# Mutations in a nanobody against a family I36 peptidase inhibitor

The target was a family I36 peptidase inhibitor from Kibdelosporangium aridum.

Target sequence: MKKQIASVLTGVAALGAMATINAGTAHADVKSNCNPSFCIAADIYDGSNDVKRVADVTLSVRNGDARQRLKIFIASNSWTSPTPRQTYKVYPNRNYKDGTLICGSTLASTDYVCVKV

Starting nanobody sequence: QVQLVESGGGVVQTGDSLMLSCTVSGHSSFILAMGWFRQTPRKQREFVAAIDLIRESTIYGNSVKGRFTVSRDNAKNMVYLRMNSLKPEDTAVYFCAVELLSRDTSSSERNFDYWGQGTQVTVSS

Predicted starting complex, target first:
């Protein structure tokens, strides 16, 4: 069984969970990917036609002792963590075309990991 | 379509300074790197300077280090090359180039995908 951020976010309508599914509330489609160095996950909501909303993006370093300045970039936008961290989360909350790359890296690396909208 | 337009070239004398500009438009993906190359008729294209937009760092070719400065304006998608202490051997056509994010995996080598038409710089003795 594969555990992904989507399972956690869209899981059980348990008490204290995200908005209830029976309220007609949209729920995120969580897309995630890892390479040897990083994991990235994005909460993505359906939009009209070829557009989806990227609500948030989380980038994590896989090695437990590595704290680095993290960078997330989507289309022409980018965010860099103000201090070295193991995990960094941003809230673009913007619409992007299907297939737009959501990527993450550090200021010390040319390697990066991506998911697609 | 992606367009790169250089400006600022011209004829100057040894010791002069000159600033080149390049405007990048028509792209829809993240710019991984912005750079400058130069070419003379008898030589292969030479790397001059670049900005790595992931690492937020600059890289210079050995022949220009200490004399040239590359910089950018994020708001306008412009890259600049300030050339100081120009020498006759700096005479060349200077090209702006960019690498756009196009795959979901990185490469160990920089691959500049898009190029301007070039601007002539001539340094007379």
């Amino acid at each position: 069984m594969k555990k992904q951020i989507a399972s956690v976010l869209t899981g059980v309508a348990a008490l204290g969970a995200m908005a209830t599914i029976n309220a007609g509330t949209a729920h995120a489609d969580v897309k995630s990917n890892c390479n040897p160095s990083f994991c990235i996950a994005a909460d993505i909501y359906d939009g009209s036609n070829d557009v989806k909303r990227v609500a948030d993006v989380t980038l994590s370093v896989r090695n437990g002792d590595a704290r680095q300045r993290l960078k997330i970039f989507i289309a022409s936008n980018s965010w860099t963590s103000p201090t070295p961290r193991q995990t960094y989360k941003v809230y673009p909350n913007r619409n992007y075309k299907d297939g737009t790359l959501i990527c993450g890296s550090t200021l010390a690396s040319t390697d990066y990991v991506c998911v697609k909208v | 379509q992606v367009q790169l337009v250089e400006s600022g070239g011209g004829v100057v004398q040894t010791g002069d300074s000159l600033m080149l500009s390049c405007t990048v438009s028509g792209h829809s993906s993240f710019i991984l790197a912005m750079g400058w190359f130069r070419q003379t008729p008898r030589k292969q294209r030479e790397f001059v300077a670049a900005i790595d937009l992931i690492r937020e760092s600059t890289i210079y070719g050995n022949s220009v280090k200490g004399r040239f400065t590359v910089s950018r304006d994020n708001a306008k998608n412009m890259v600049y090359l300030r050339m100081n202490s120009l020498k006759p051997e700096d005479t060349a056509v200077y090209f702006c180039a960019v690498e756009l994010l196009s795959r979901d995996t990185s490469s160990s080598e920089r691959n500049f995908d898009y190029w301007g038409q070039g601007t002539q710089v001539t340094v007379s003795s």

All structures and binding effects described here were inferred by computation rather than observed.

## S106Y

With S106Y adopted, the target was predicted to be held about as tightly as by the starting design, which remained the template. In the binder's CDR3, Ser106 had hydrogen-bonded to target Asp111 and rested against Asp111 and Tyr112. Tyrosine lost the bond but extended the packing to target Thr110, possibly an even trade.

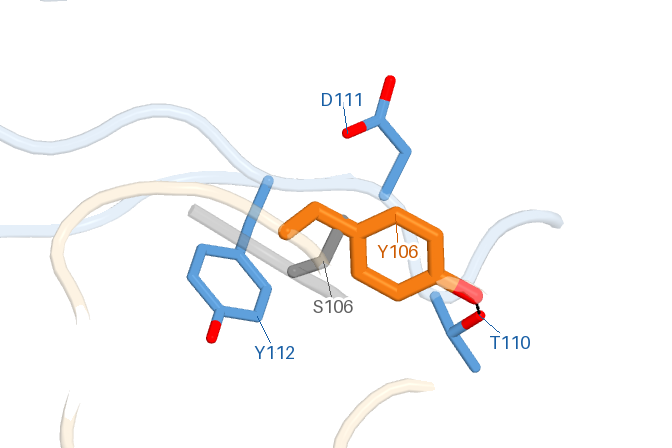
S106Y beside target Thr110, Asp111 and Tyr112, with the old side chain gray, the new one orange and the target's residues blue. Each close-up shows one of several predicted models, with close polar atoms joined by dashes; only those that persist from model to model count as bonds in the text.

## L101S and D104E

L101S with D104E made for a far worse predicted binder. In CDR3, binder Leu101 had nestled among target Phe73, Leu101, Cys103 and Tyr112, while binder Asp104 lay against target Cys114. The mutant could not be placed reliably. A small, polar serine would cover that hydrophobic patch poorly, although the glutamate may also have contributed.

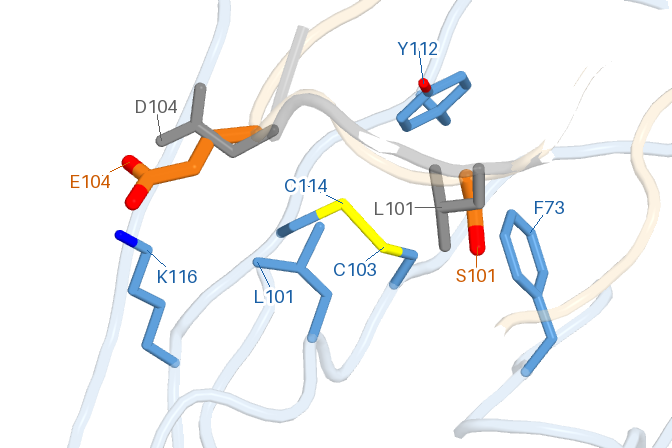
L101S and D104E with target Phe73, Leu101, Cys103, Tyr112 and Cys114.

## L101I and S106I

The changes were L101I and S106I, and the computed effect was a much looser hold. No dependable model showed what became of the CDR3 contacts with the target's hydrophobic patch and Asp111. Isoleucine keeps leucine's hydrophobicity but branches nearer the backbone, so shape may have mattered at binder position 101. Its effect could not be separated from that of replacing Ser106.

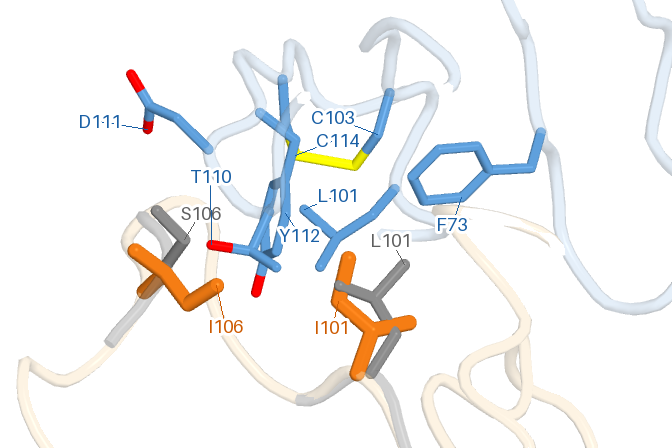
L101I and S106I laid onto the template's pose, near target Phe73, Cys103, Asp111 and Tyr112.

## I54E and R110S

Carrying I54E and R110S, the binder was predicted to interact far more weakly than the template. Its CDR2 Ile54 had sat against target Phe73 and Tyr112, whereas its CDR3 Arg110 only grazed target Thr110. The mutant's position was uncertain. Burying a carboxylate against aromatic rings seemed the likelier cost, but neither mutation was tested alone.

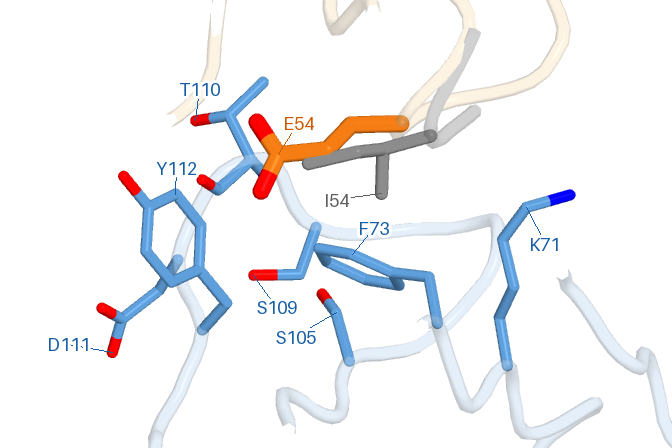
I54E laid onto the template's pose, near target Lys71, Phe73 and Tyr112.

## S29I

Modelled engagement of the target by the S29I mutant waned sharply. Binder Ser29, in CDR1, had merely brushed target Ala75, yet its replacement left no convincing bound arrangement. The contacts did not explain so large a loss; a bulky, branched residue may have disturbed the loop.

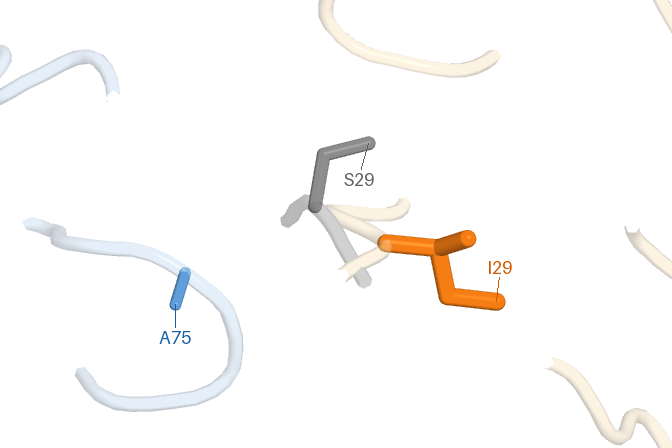
S29I laid onto the template's pose, beside target Ala75.

## F30Y and L32A

Were F30Y and L32A adopted, the target was expected to be held far more weakly. In the binder's CDR1, Phe30 had lain against target Phe73 and Ser78 and formed a backbone-to-backbone hydrogen bond with Ala75. Binder Leu32 had touched target Tyr112. No trustworthy complex emerged, and the added hydroxyl, the shortened side chain or both could have been responsible.

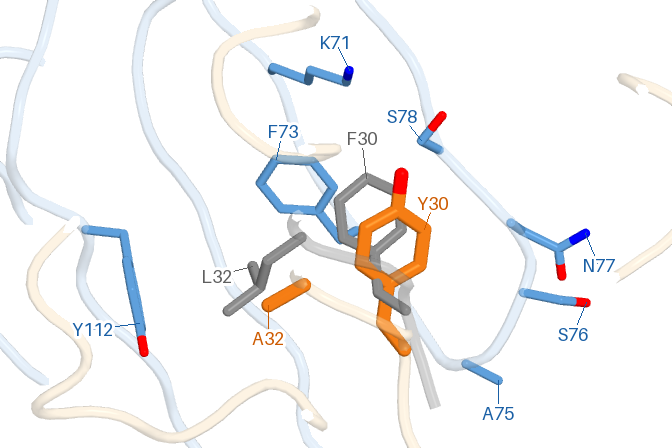
F30Y and L32A with target Phe73, Ala75, Ser78 and Tyr112.

## I54Q and R103W

I54Q with R103W made for a much poorer predicted binder, with no well-defined placement. Glutamine put a polar group where binder Ile54 had met target Phe73 and Tyr112, plausibly weakening hydrophobic packing. Binder Arg103, in CDR3, had made a backbone hydrogen bond with target Tyr112. Tryptophan could in principle keep such a bond, though its bulk might have displaced the loop.

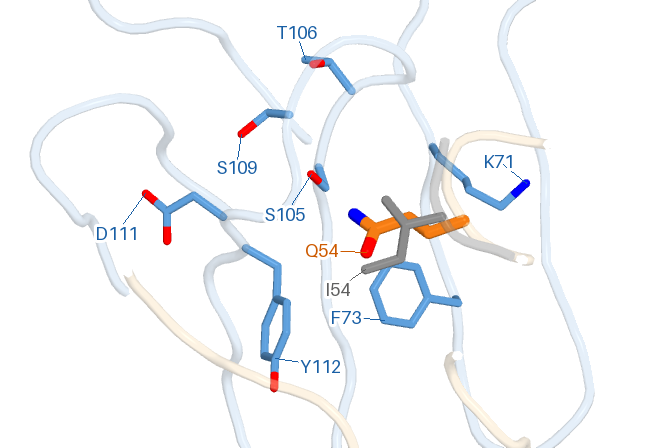
I54Q laid onto the template's pose, near target Lys71, Phe73 and Tyr112.

## L101F

The change was L101F, and the modelled hold became far looser. The mutant's contacts could not be assigned, but this single mutation showed that hydrophobicity was not sufficient at binder position 101. A rigid ring probably fitted poorly where leucine had met target Phe73, Leu101, Cys103 and Tyr112.

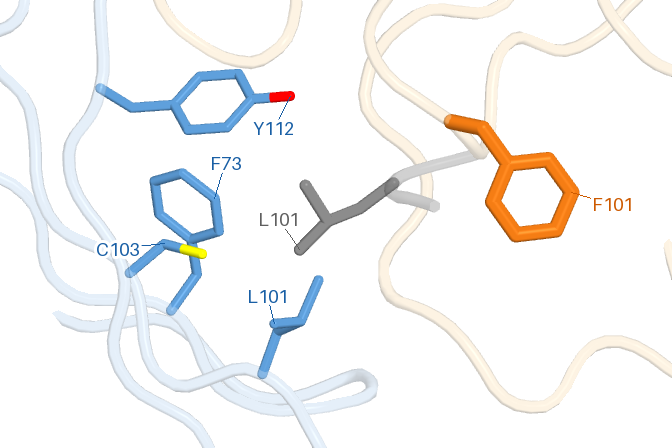
L101F laid onto the template's pose, among target Phe73, Leu101, Cys103 and Tyr112.

## D52L and E56S

Carrying D52L and E56S, the binder formed a far weaker computed interaction than the template, with no clear binding mode. In its CDR2, Glu56 had made a salt bridge with target Lys71, a hydrogen bond with Thr80 and contact with Leu107. Serine is uncharged and was probably too short to replace these. Binder Asp52 had scarcely reached target Thr110, but may have supported the loop.

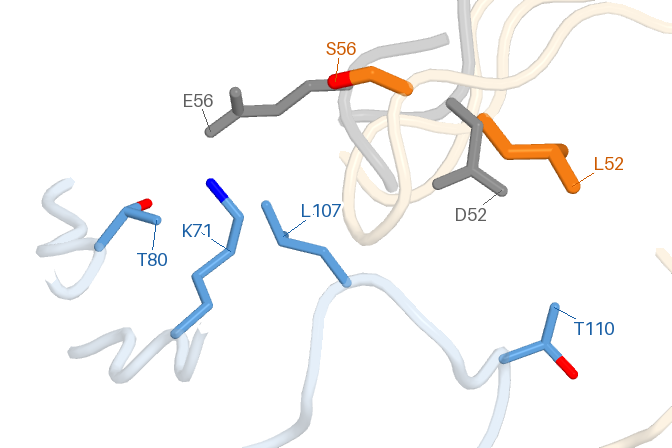
D52L and E56S with target Lys71, Thr80, Leu107 and Thr110.

## S29D and L101G

Predicted engagement by the mutant with S29D and L101G fell steeply, and its placement was unresolved. Glycine removed the whole side chain with which binder Leu101 had covered the patch around target Phe73. Aspartate added a charge near target Ala75, at a binder position already sensitive to isoleucine, so either mutation might have sufficed.

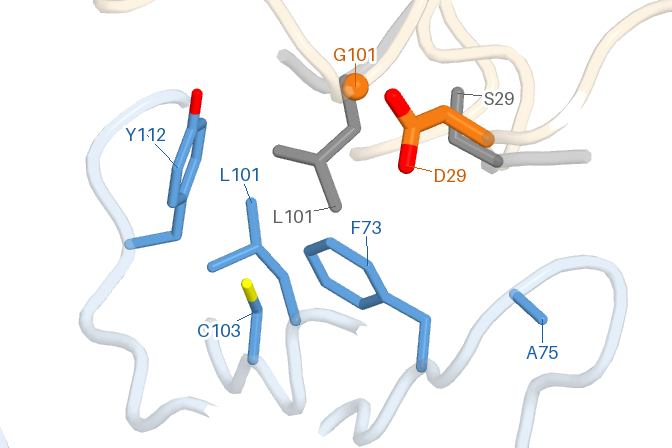
S29D and L101G laid onto the template's pose, near target Phe73, Ala75, Leu101, Cys103 and Tyr112.

## L32I

With L32I adopted, the target was predicted to be held much more weakly. Binder Leu32 had leaned on target Tyr112, and its isomer gave no credible complex. That contact alone hardly explained the loss. Branching closer to the backbone may have altered how CDR1 sat against the rest of the nanobody.

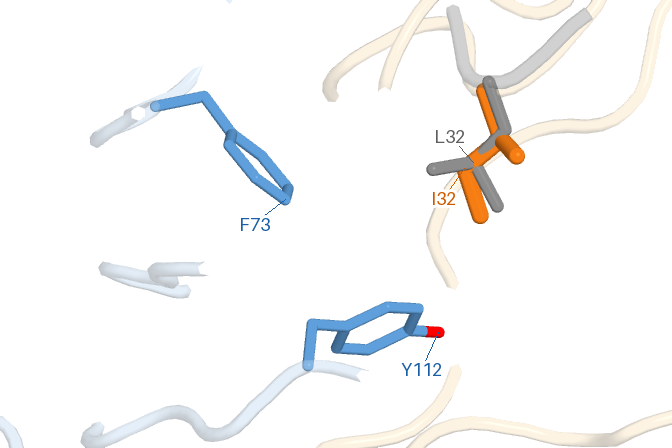
L32I with target Phe73 and Tyr112.

## R55N

R55N made for an essentially unchanged predicted binder and was not retained. Binder Arg55, in CDR2, had lain along target loop residues Leu107, Ser109 and Thr110. Asparagine kept the Leu107 and Ser109 contacts and hydrogen-bonded to the Ser109 backbone.

Changes elsewhere may have offset that bond. Binder Glu56 lost its salt bridge with target Lys71 and its contact with Leu107, binder Leu32 left target Tyr112, and binder Arg72 approached the like-charged target Lys71.

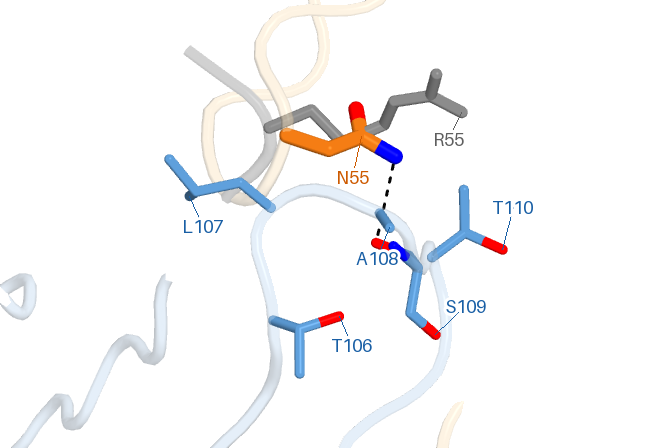
R55N beside the target stretch from Thr106 to Thr110.

## I54F and R103E

The changes were I54F and R103E, and the expected hold was much looser, with no reliable geometry. Phenylalanine may have been too large for the space binder Ile54 had occupied beside target Phe73 and Tyr112. However, glutamate also reversed a CDR3 charge next to binder Asp104, so the cause remained ambiguous.

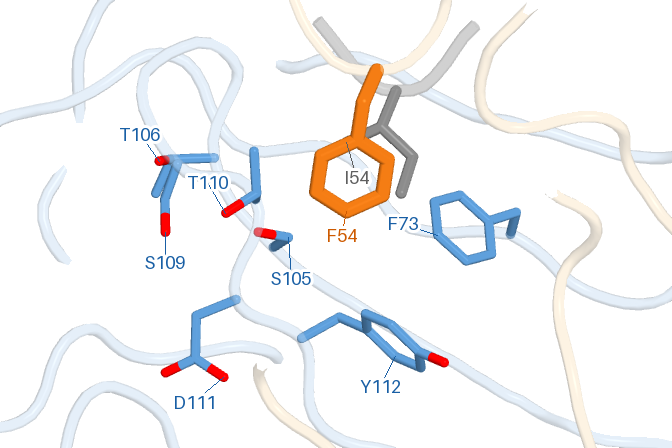
I54F with target Phe73, Ser105 and Tyr112.

## F30D and R55F

Carrying F30D and R55F, the binder had a much weaker predicted interaction than the template and could not be positioned with confidence. Aspartate replaced the binder ring that had met target Phe73 and Ser78, a probable penalty. Phenylalanine may also have suited the partly polar target loop around Ser109 less well than flexible arginine.

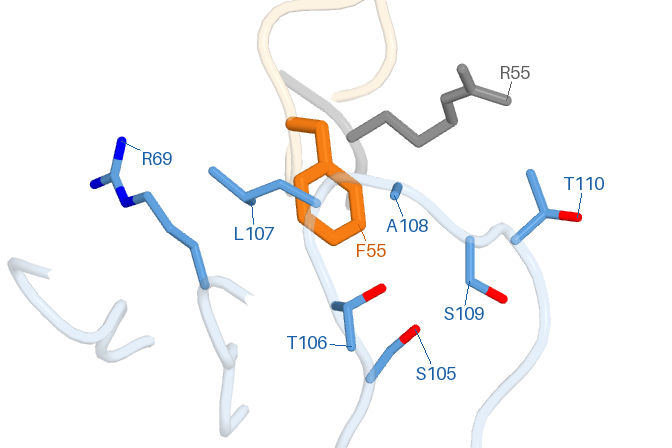
R55F laid onto the template's pose, near target Arg69, Leu107, Ser109 and Thr110.

## R103K

Computed engagement by the R103K mutant persisted almost unchanged, and the template was kept. Binder Lys103 preserved both the positive charge and the backbone hydrogen bond with target Tyr112, suggesting that arginine's guanidinium group was dispensable.

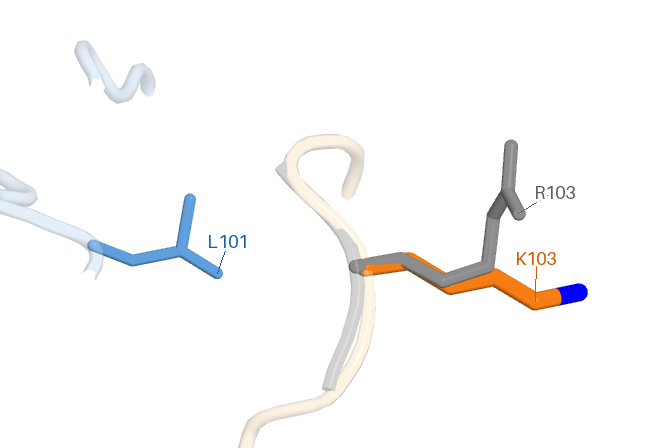
R103K beside target Leu101.

## S106P

With S106P adopted, the target was predicted to be held more tightly, and this mutant became the template. Binder Pro106 gave up the hydrogen bond with target Asp111 but still rested against Asp111 and Tyr112. Elsewhere, binder Glu56 gained packing against target Lys71, and binder Leu32 lost contact with target Tyr112. Tyrosine had shed the same bond without a net gain, so the benefit may have come from proline restraining the CDR3 backbone.

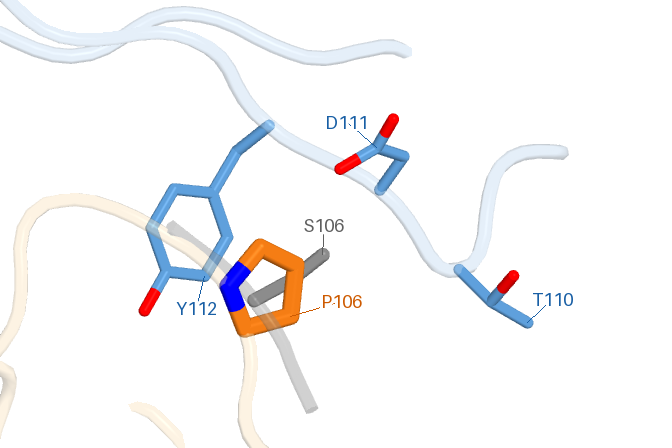
S106P with target Thr110, Asp111 and Tyr112.

## S28E and L53E

Added to the Pro106 template, S28E and L53E made for a better predicted binder, and both were kept. In the binder's CDR1, Ser28 had only skimmed target Ala75 and Ser76, whereas Glu28 formed a salt bridge with target Lys97. In its CDR2, Leu53 had been in marginal contact with target Lys71, and Glu53 restored a backbone hydrogen bond seen there in the starting design. Placing acids near target lysines plausibly helped, though neither mutation could be credited alone.

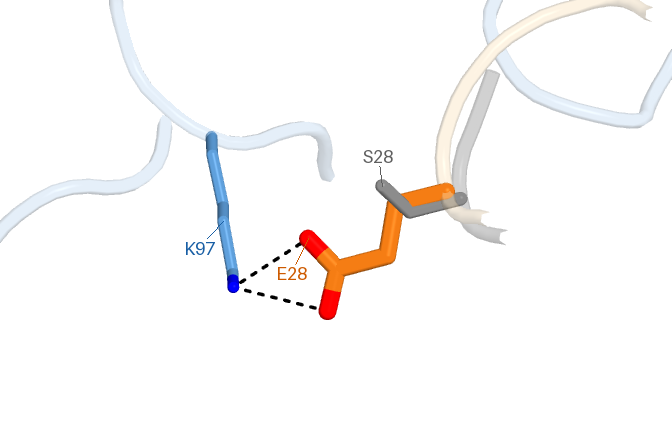
S28E with target Lys97.

## Final design and target preferences

The best design combined S28E, L53E and S106P. It was predicted to bind far better than the starting nanobody, with moderate confidence in the modelled interface.

Final sequence: QVQLVESGGGVVQTGDSLMLSCTVSGHESFILAMGWFRQTPRKQREFVAAIDEIRESTIYGNSVKGRFTVSRDNAKNMVYLRMNSLKPEDTAVYFCAVELLSRDTPSSERNFDYWGQGTQVTVSS

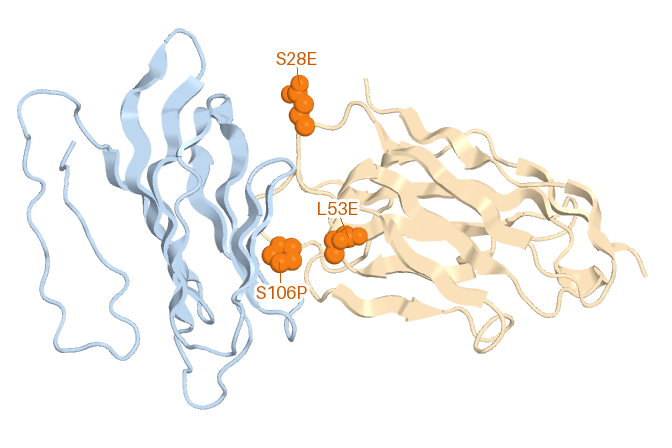
The whole final complex, with the target pale blue, the binder pale orange and side chains that differ from the start as orange spheres.

The predictions favored a hydrophobic center of binder Phe30, Ile54 and Leu101 over the surface around target Phe73 and Tyr112. At its edges, they favored binder Glu28 facing target Lys97, and binder Glu53 and Glu56 near target Lys71. In CDR3, proline was preferred at position 106, while binder Arg103 and Thr105 made backbone hydrogen bonds with target Tyr112. Lysine at binder position 103 and asparagine at 55 were tolerated.

The predictions disfavored phenylalanine at binder position 101 and isoleucine at 29 or 32, so even conservative or peripheral changes carried risk. On the less direct evidence of paired mutations, they also argued against polar or aromatic residues at 54, small or beta-branched residues at 101, and replacing Phe30 or Glu56.